Side-chain replacements in a minibinder against a DUF2164 protein

The target was a DUF2164 domain-containing protein from Synechococcus elongatus, possibly a single domain of it. Its site was largely helical, with leucine-rich and aromatic surfaces bordered by charged side chains.

Target sequence: MPKDTHELRFELHHQLVALYRDFFDRLADAELRDGDAARLAQRVLLSRQEALKHLVDPEELPAYAQLYPDDLEEEA

Starting sequence of the 89-residue binder: MSENKKDLERVRKLISYYKEEQKESKKEKFSSEEIYNSENFETYAKKIENGELSEEGILKFINALGEGEMLEKMIKKLEDFEKFLLENQ

In silico complex, binder last:
Amino acid sequence: MPKDTHELRFELHHQLVALYRDFFDRLADAELRDGDAARLAQRVLLSRQEALKHLVDPEELPAYAQLYPDDLEEEA
Amino acid sequence: MSENKKDLERVRKLISYYKEEQKESKKEKFSSEEIYNSENFETYAKKIENGELSEEGILKFINALGEGEMLEKMIKKLEDFEKFLLENQ
């Protein structure tokens, strides 16, 4: 079965999420002086990440989680 | 057909959004060396906490930290998917 367009769209979303995670990892690796700047950067980036959610509809989240379960982990 | 149109609309909005962010980042040039100097980074963080820096200024700071590399990669991936959608309508 060839990949469906929604699977390619999910892969795109995953790849874009990974770019943001790599960026945040670089901030954490830089040991920013008190961590507050990393938290502020994260707050600002939340609106950009919200735009990425348009790539996966809420009813598609179970199917998305089958492919990329770690992307949905906003765990404690 | 309507799914591709919806997907094109999503992708084109994101391309436009991130390209605008890239333009704004280039107007306020910070070298990566200047940004990763902890005094400059801490100064901008303090301005954000004190309400002295707008959301636009925060976005420019964040773009300077990842300017070119992250935004270019994101735009490239979105444009590749747009091209795929156009070729497979």

All structures, and all judgments of whether binding rose, fell or held, were computed rather than measured. Each variant was made from the running best, initially the starting design, and compared with it.

1. Leu14Gly was predicted to leave binding greatly impaired. Leu14, in the binder's first helix, had rested against target Ala51 and Leu55, and without it no reliable bound arrangement was found. Glycine probably both stripped away this hydrophobic contact and destabilized the helix.

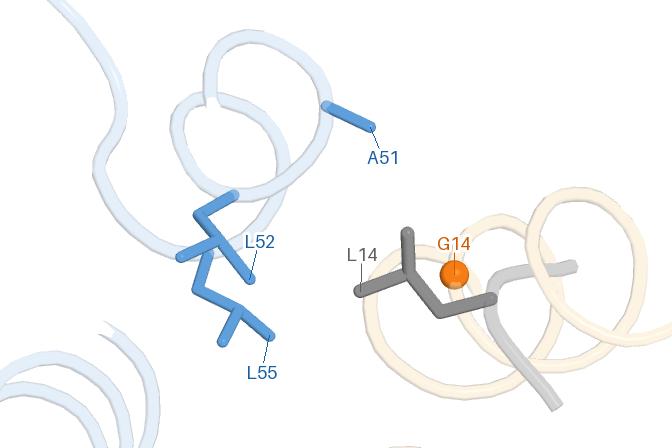
Leu14Gly near target Ala51, Leu52 and Leu55, with the old side chain gray, the new one orange and target residues blue. In every panel, a dashed line is a polar contact in that particular model; some don't hold up in repeat predictions, and the text doesn't count them.

2. Glu49Ser improved predicted binding. Glu49, in the binder's third helix, had made no lasting contact, while the serine just grazed target Asp34, Asp36 and Ala37. The gain plausibly came from removing a negative charge beside the aspartates. This variant became the running best.

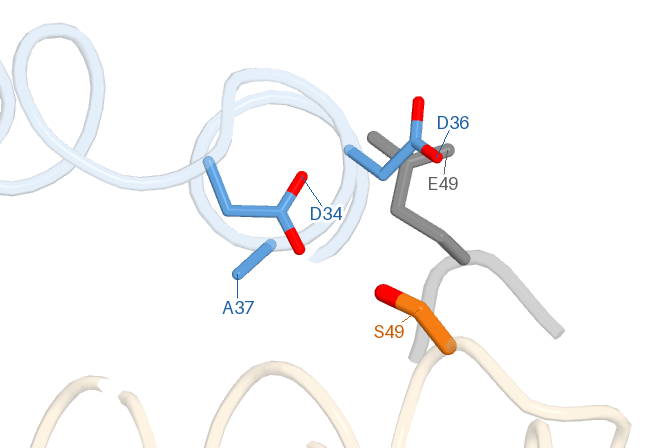
Glu49Ser near target Asp34, Asp36 and Ala37, with the old binder laid onto the new pose.

3. With Asn63Ser, the binder was expected to bind about equally well. Neither side chain at this fourth-helix position engaged the target consistently. A backbone hydrogen bond appeared between binder Leu65 and target Arg26 without evident benefit, and the replacement was not kept.

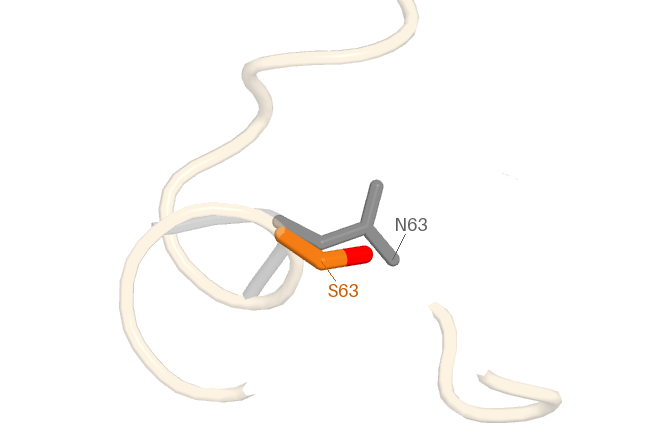
Asn63Ser, with no target residue close enough to be drawn.

4. For Tyr17Met, the computed verdict was an impaired binder. Both side chains lay against target Ala51 from the first helix. Elsewhere, binder Arg10 gained a hydrogen bond to the backbone of target Leu55, and binder Met74 lost touch with target Leu19. A rigid ring may suit this spot better than a flexible chain, though the contacts alone did not settle this.

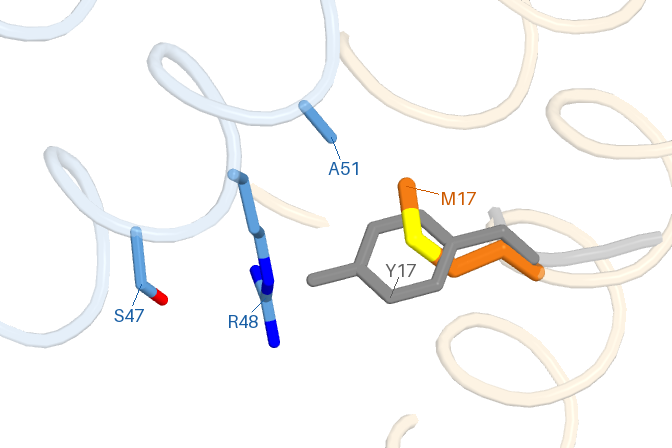
Tyr17Met near target Ser47, Arg48 and Ala51.

5. In predicted binding, the Tyr18Trp variant was severely impaired. Binder Tyr18 had hydrogen-bonded to the backbone of target Arg48 and leaned on Leu52. Tryptophan reached target Leu16, Ala51 and Leu52 but lost that bond, and binder Met74 parted from Leu52. Despite new contacts elsewhere, the larger ring seemed to crowd its neighbor while failing to replace the tyrosine hydroxyl.

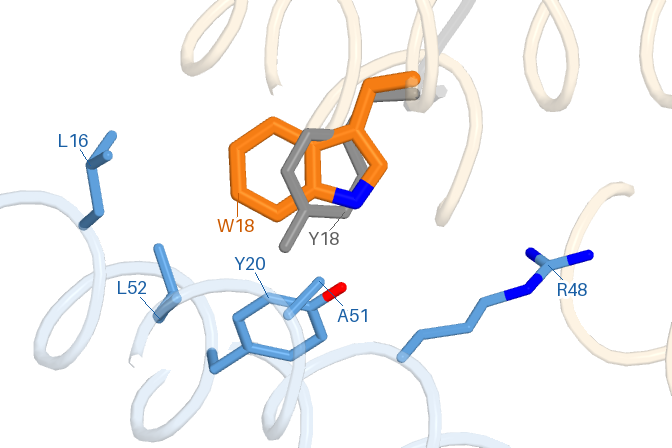
Tyr18Trp near target Leu16, Tyr20, Arg48, Ala51 and Leu52.

6. Phe81Leu sharply weakened predicted binding. Like the phenylalanine, the leucine in the binder's fifth helix met target Leu8, Arg9 and Leu12. Other contacts rearranged, however: binder Met74 lost target Leu19 and Leu52, and binder Arg10 lost its hydrogen bond to the backbone of target His54. The larger aromatic side chain may have been needed to seat the surrounding interface.

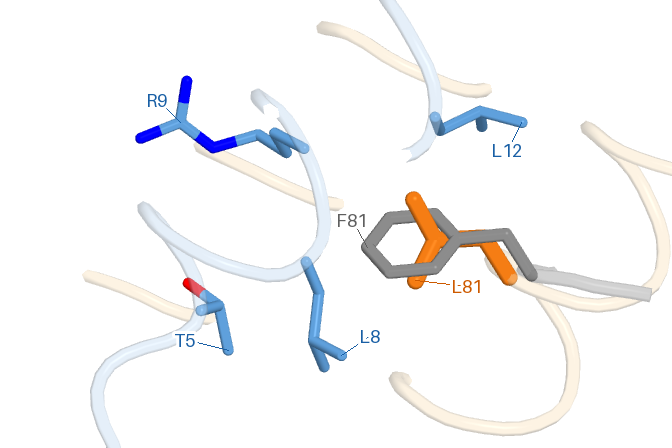
Phe81Leu near target Thr5, Leu8, Arg9 and Leu12.

7. With Tyr18Leu and Glu67Gly together, the binder was expected to bind far worse. Leu18 kept neither the hydrogen bond nor the packing of the tyrosine. Glu67, in the fifth helix, had lain against target Phe23 and Leu45 and formed a salt bridge with Arg48, whereas glycine only brushed Phe23 and Arg48. Both positions gave up interactions, so the loss could not be assigned to either alone.

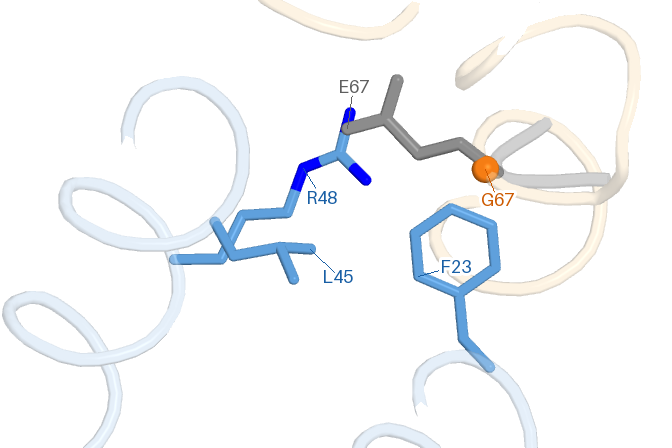
Glu67Gly near target Phe23, Leu45 and Arg48.

8. For Asp7Asn with Glu67Tyr, the computed verdict was an improved binder. In the first helix, Asn7 exchanged a salt bridge with target Arg9 for a hydrogen bond. Tyr67 retained target Phe23 and Leu45 and added both packing and a hydrogen bond with Tyr20. Binder Glu55 now paired with target Arg48, as Glu67 had done, and binder Ile48 reached target Leu40. An aromatic ring plausibly suited this mostly nonpolar patch better than a carboxylate, although neither replacement was tested alone. Both were carried into the new running best.

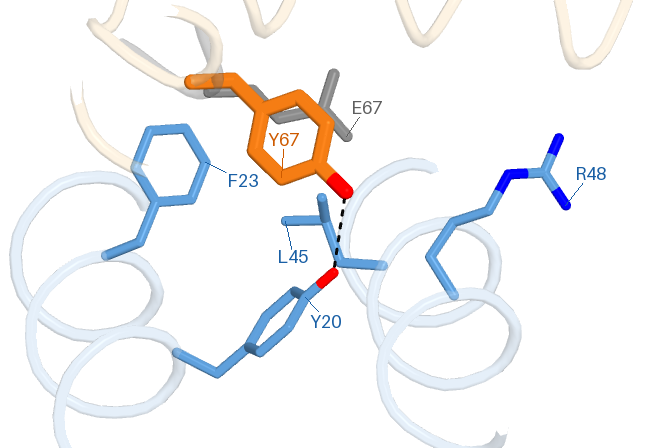
Glu67Tyr near target Tyr20, Phe23, Leu45 and Arg48.

9. Predicted binding of the Ile62Val variant was essentially unchanged. The shorter side chain in the fourth helix still reached target Phe23 and Leu45, although binder Leu59 lost contact with target Val44. A smaller branched residue apparently sufficed, but it was not adopted.

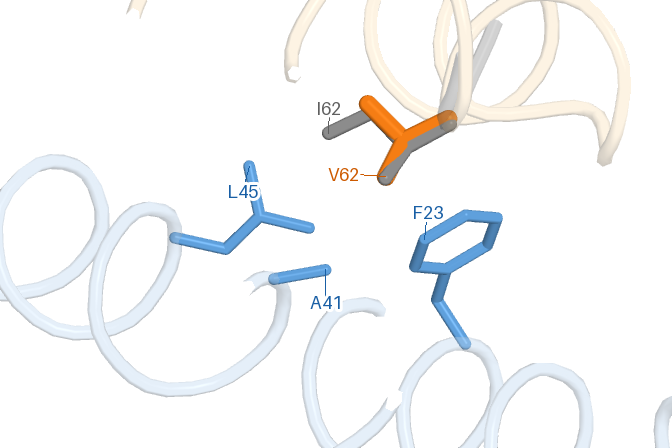
Ile62Val near target Phe23, Ala41 and Leu45.

10. Phe30Tyr with Lys47Met had no appreciable effect on predicted binding. Binder position 30, in a loop, and position 47, in the third helix, made no persistent target contact before or after, which probably explained the tolerance. Neither replacement was kept.

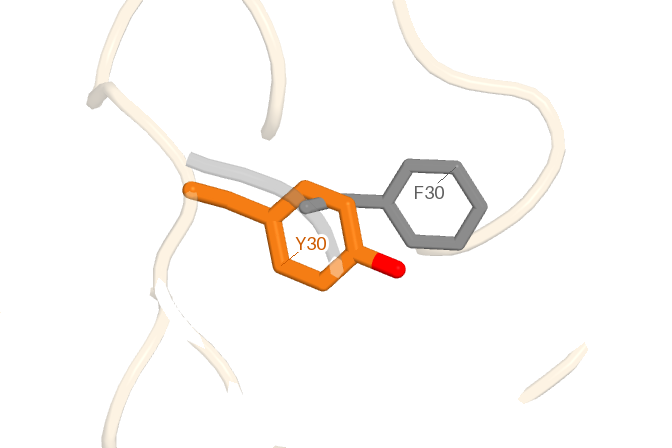
Phe30Tyr, with no target residue close enough to be drawn.

11. With Lys13Glu, the binder was expected to bind about as well as before. The lysine in the first helix had no regular partner, and the glutamate only skimmed target His54. Charge seemed to matter little at this peripheral position, and the running best stood.

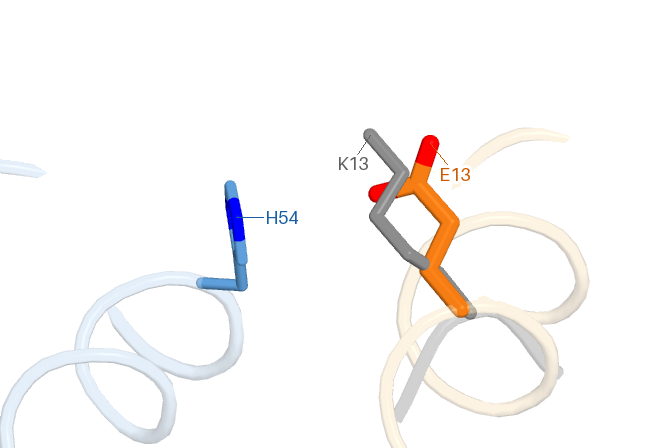
Lys13Glu near target His54.

12. For Tyr17Phe with Phe41Leu, the computed verdict was an equivalent binder. Phe17 kept target Ala51 and added Arg48, while Leu41 in the third helix lost the contact with target Leu32. Target Tyr20 also switched hydrogen-bond partners, from binder Tyr67 to Tyr18. Set beside Tyr17Met, this suggested that the ring at position 17 mattered more than its hydroxyl, although the paired replacements could have offset each other. Neither was retained.

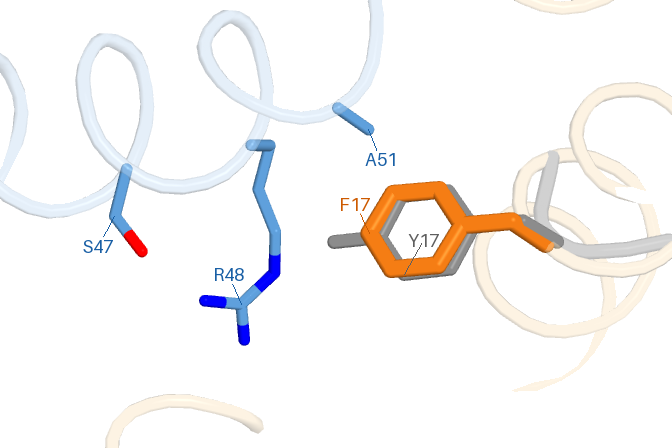
Tyr17Phe near target Ser47, Arg48 and Ala51.

13. The variant combining Ile62Gly and Leu65Phe was about unchanged in predicted binding. In the fourth helix, Gly62 gave up the packing against target Phe23 and Leu45. Phe65 left Phe23 for target Leu27, Ala30 and Leu32, keeping its backbone hydrogen bond to Arg26. The binder also shifted: its Tyr18 lost target Arg48 and Leu52, its Tyr17 moved to target Ser47, and its Lys13 and Leu14 met target His54. The new packing may have balanced the losses, and the pair was not kept.

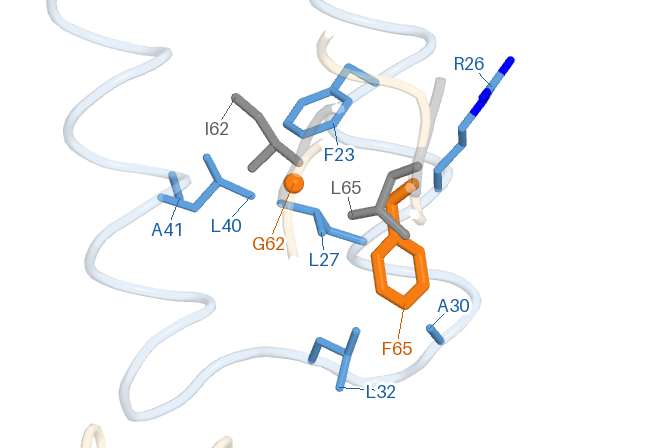
Leu65Phe and Ile62Gly near target Phe23, Arg26, Leu27, Ala30, Leu32, Leu40 and Ala41.

14. Phe61Gln had little effect on predicted binding. The phenylalanine in the fourth helix had rested on target Leu32, which the glutamine scarcely reached. The binder shifted with the same first-helix contact changes as in the previous variant, suggesting an alternative seating that did not depend on those contacts of binder Tyr18. The running best was retained.

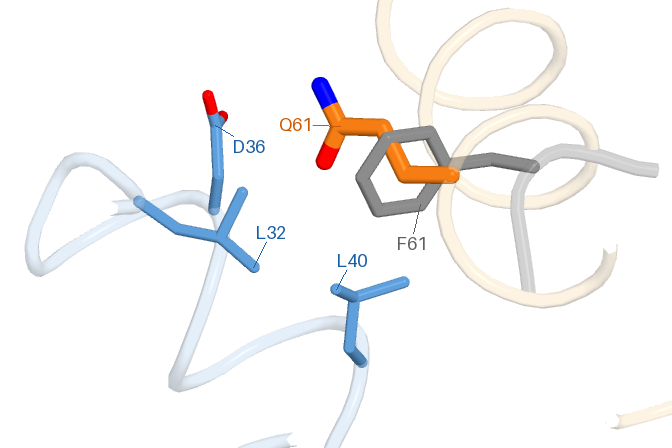
Phe61Gln near target Leu32, Asp36 and Leu40.

15. With Glu55Gln and Met70Glu together, the binder was expected to bind worse. Gln55, in the fourth helix, lost the salt bridge to target Arg48 and the packing on Val44. Glu70, in the fifth, kept target Phe23 and gained a salt bridge to Arg26, but abandoned the methionine's contacts with Leu19 and Tyr20. Binder Leu65 also lost its hydrogen bond to target Arg26. The new ion pair apparently could not repay these losses, whose separate shares were unresolved.

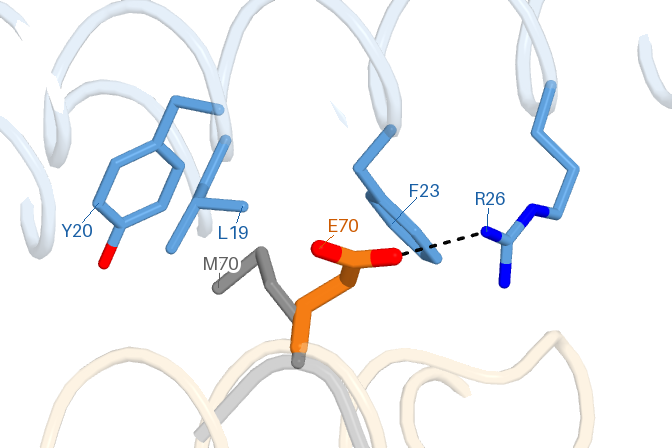
Met70Glu near target Leu19, Tyr20, Phe23 and Arg26.

16. For Arg10Asn with Tyr17Asp, the computed verdict was an impaired binder. Although close to the like-charged target Arg9, binder Arg10 had formed a salt bridge with target Asp57 and a hydrogen bond to the backbone of His54. The shorter asparagine merely lay against His54, and Asp17 lost target Ala51. Binder Tyr18 also traded its bond to target Arg48 for one to Tyr20, which lost binder Tyr67. Either replacement could have caused the decline.

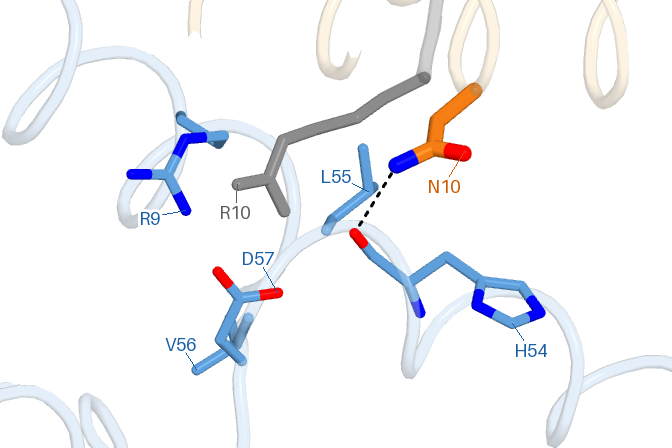
Arg10Asn near target Arg9, His54, Leu55, Val56 and Asp57.

17. Predicted binding was about unchanged by Ala45Tyr with Ser49Lys. In the third helix, Ala45 had only grazed target Ala37, whereas tyrosine covered Asp36 and Ala37 and hydrogen-bonded to Asp36. Lys49 lost the hydrogen bond to target Asp34 that serine made in the running best. The effects may have cancelled, or avoiding an acid at position 49 may have been enough. The pair was not adopted.

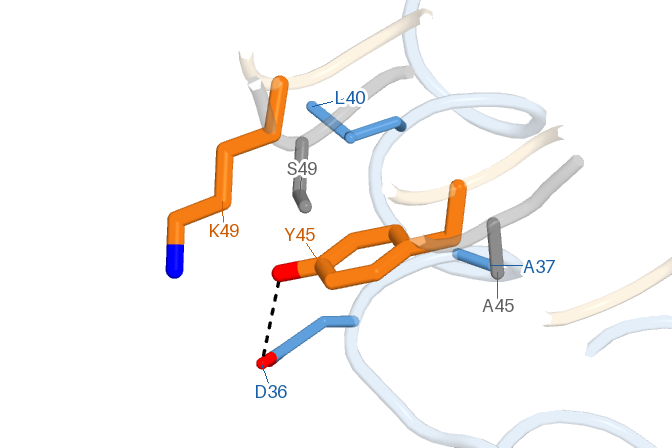
Ala45Tyr and Ser49Lys near target Asp36, Ala37 and Leu40, with the old binder laid onto the new pose.

The best design overall was variant 8, carrying Asp7Asn, Glu49Ser and Glu67Tyr. It was predicted to bind far better than the starting design, with a confidently modelled interface.

Final sequence: MSENKKNLERVRKLISYYKEEQKESKKEKFSSEEIYNSENFETYAKKISNGELSEEGILKFINALGYGEMLEKMIKKLEDFEKFLLENQ

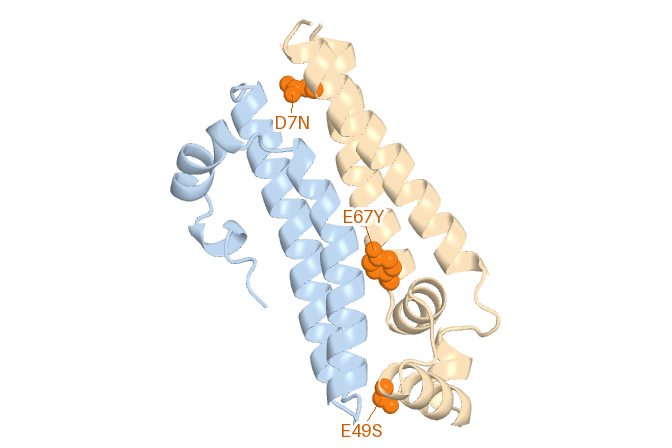
The whole final complex, with the target pale blue, the binder pale orange and side chains that differ from the start as orange spheres.

The predictions favored a hydrophobic interface with well-fitted aromatic rings. The clearest preferences were binder Leu14 against target Ala51 and Leu55, Tyr18 between the Arg48 backbone and Leu52, and Phe81 against Leu8, Arg9 and Leu12. Binder position 17 appeared to prefer a ring over target Ala51. Paired replacements gave less certain support for binder Tyr67 and Met70 on the patch around target Tyr20 and Phe23. Binder Met74 bridged target Leu16, Leu19, Tyr20 and Leu52 but was never varied.

At the margins, the predictions favored a non-acidic residue such as serine at binder position 49, facing target Asp34 and Asp36. They were also consistent with keeping binder Arg10 opposite target Asp57 and binder Glu55 opposite target Arg48. Binder positions 13, 30, 41, 45, 47, 61, 62, 63 and 65 tolerated the replacements tried, some only tested in pairs. The changes to avoid were glycine at 14, methionine at 17, tryptophan at 18, leucine at 81 and, more tentatively, acids in place of the nonpolar contacts at 17 and 70.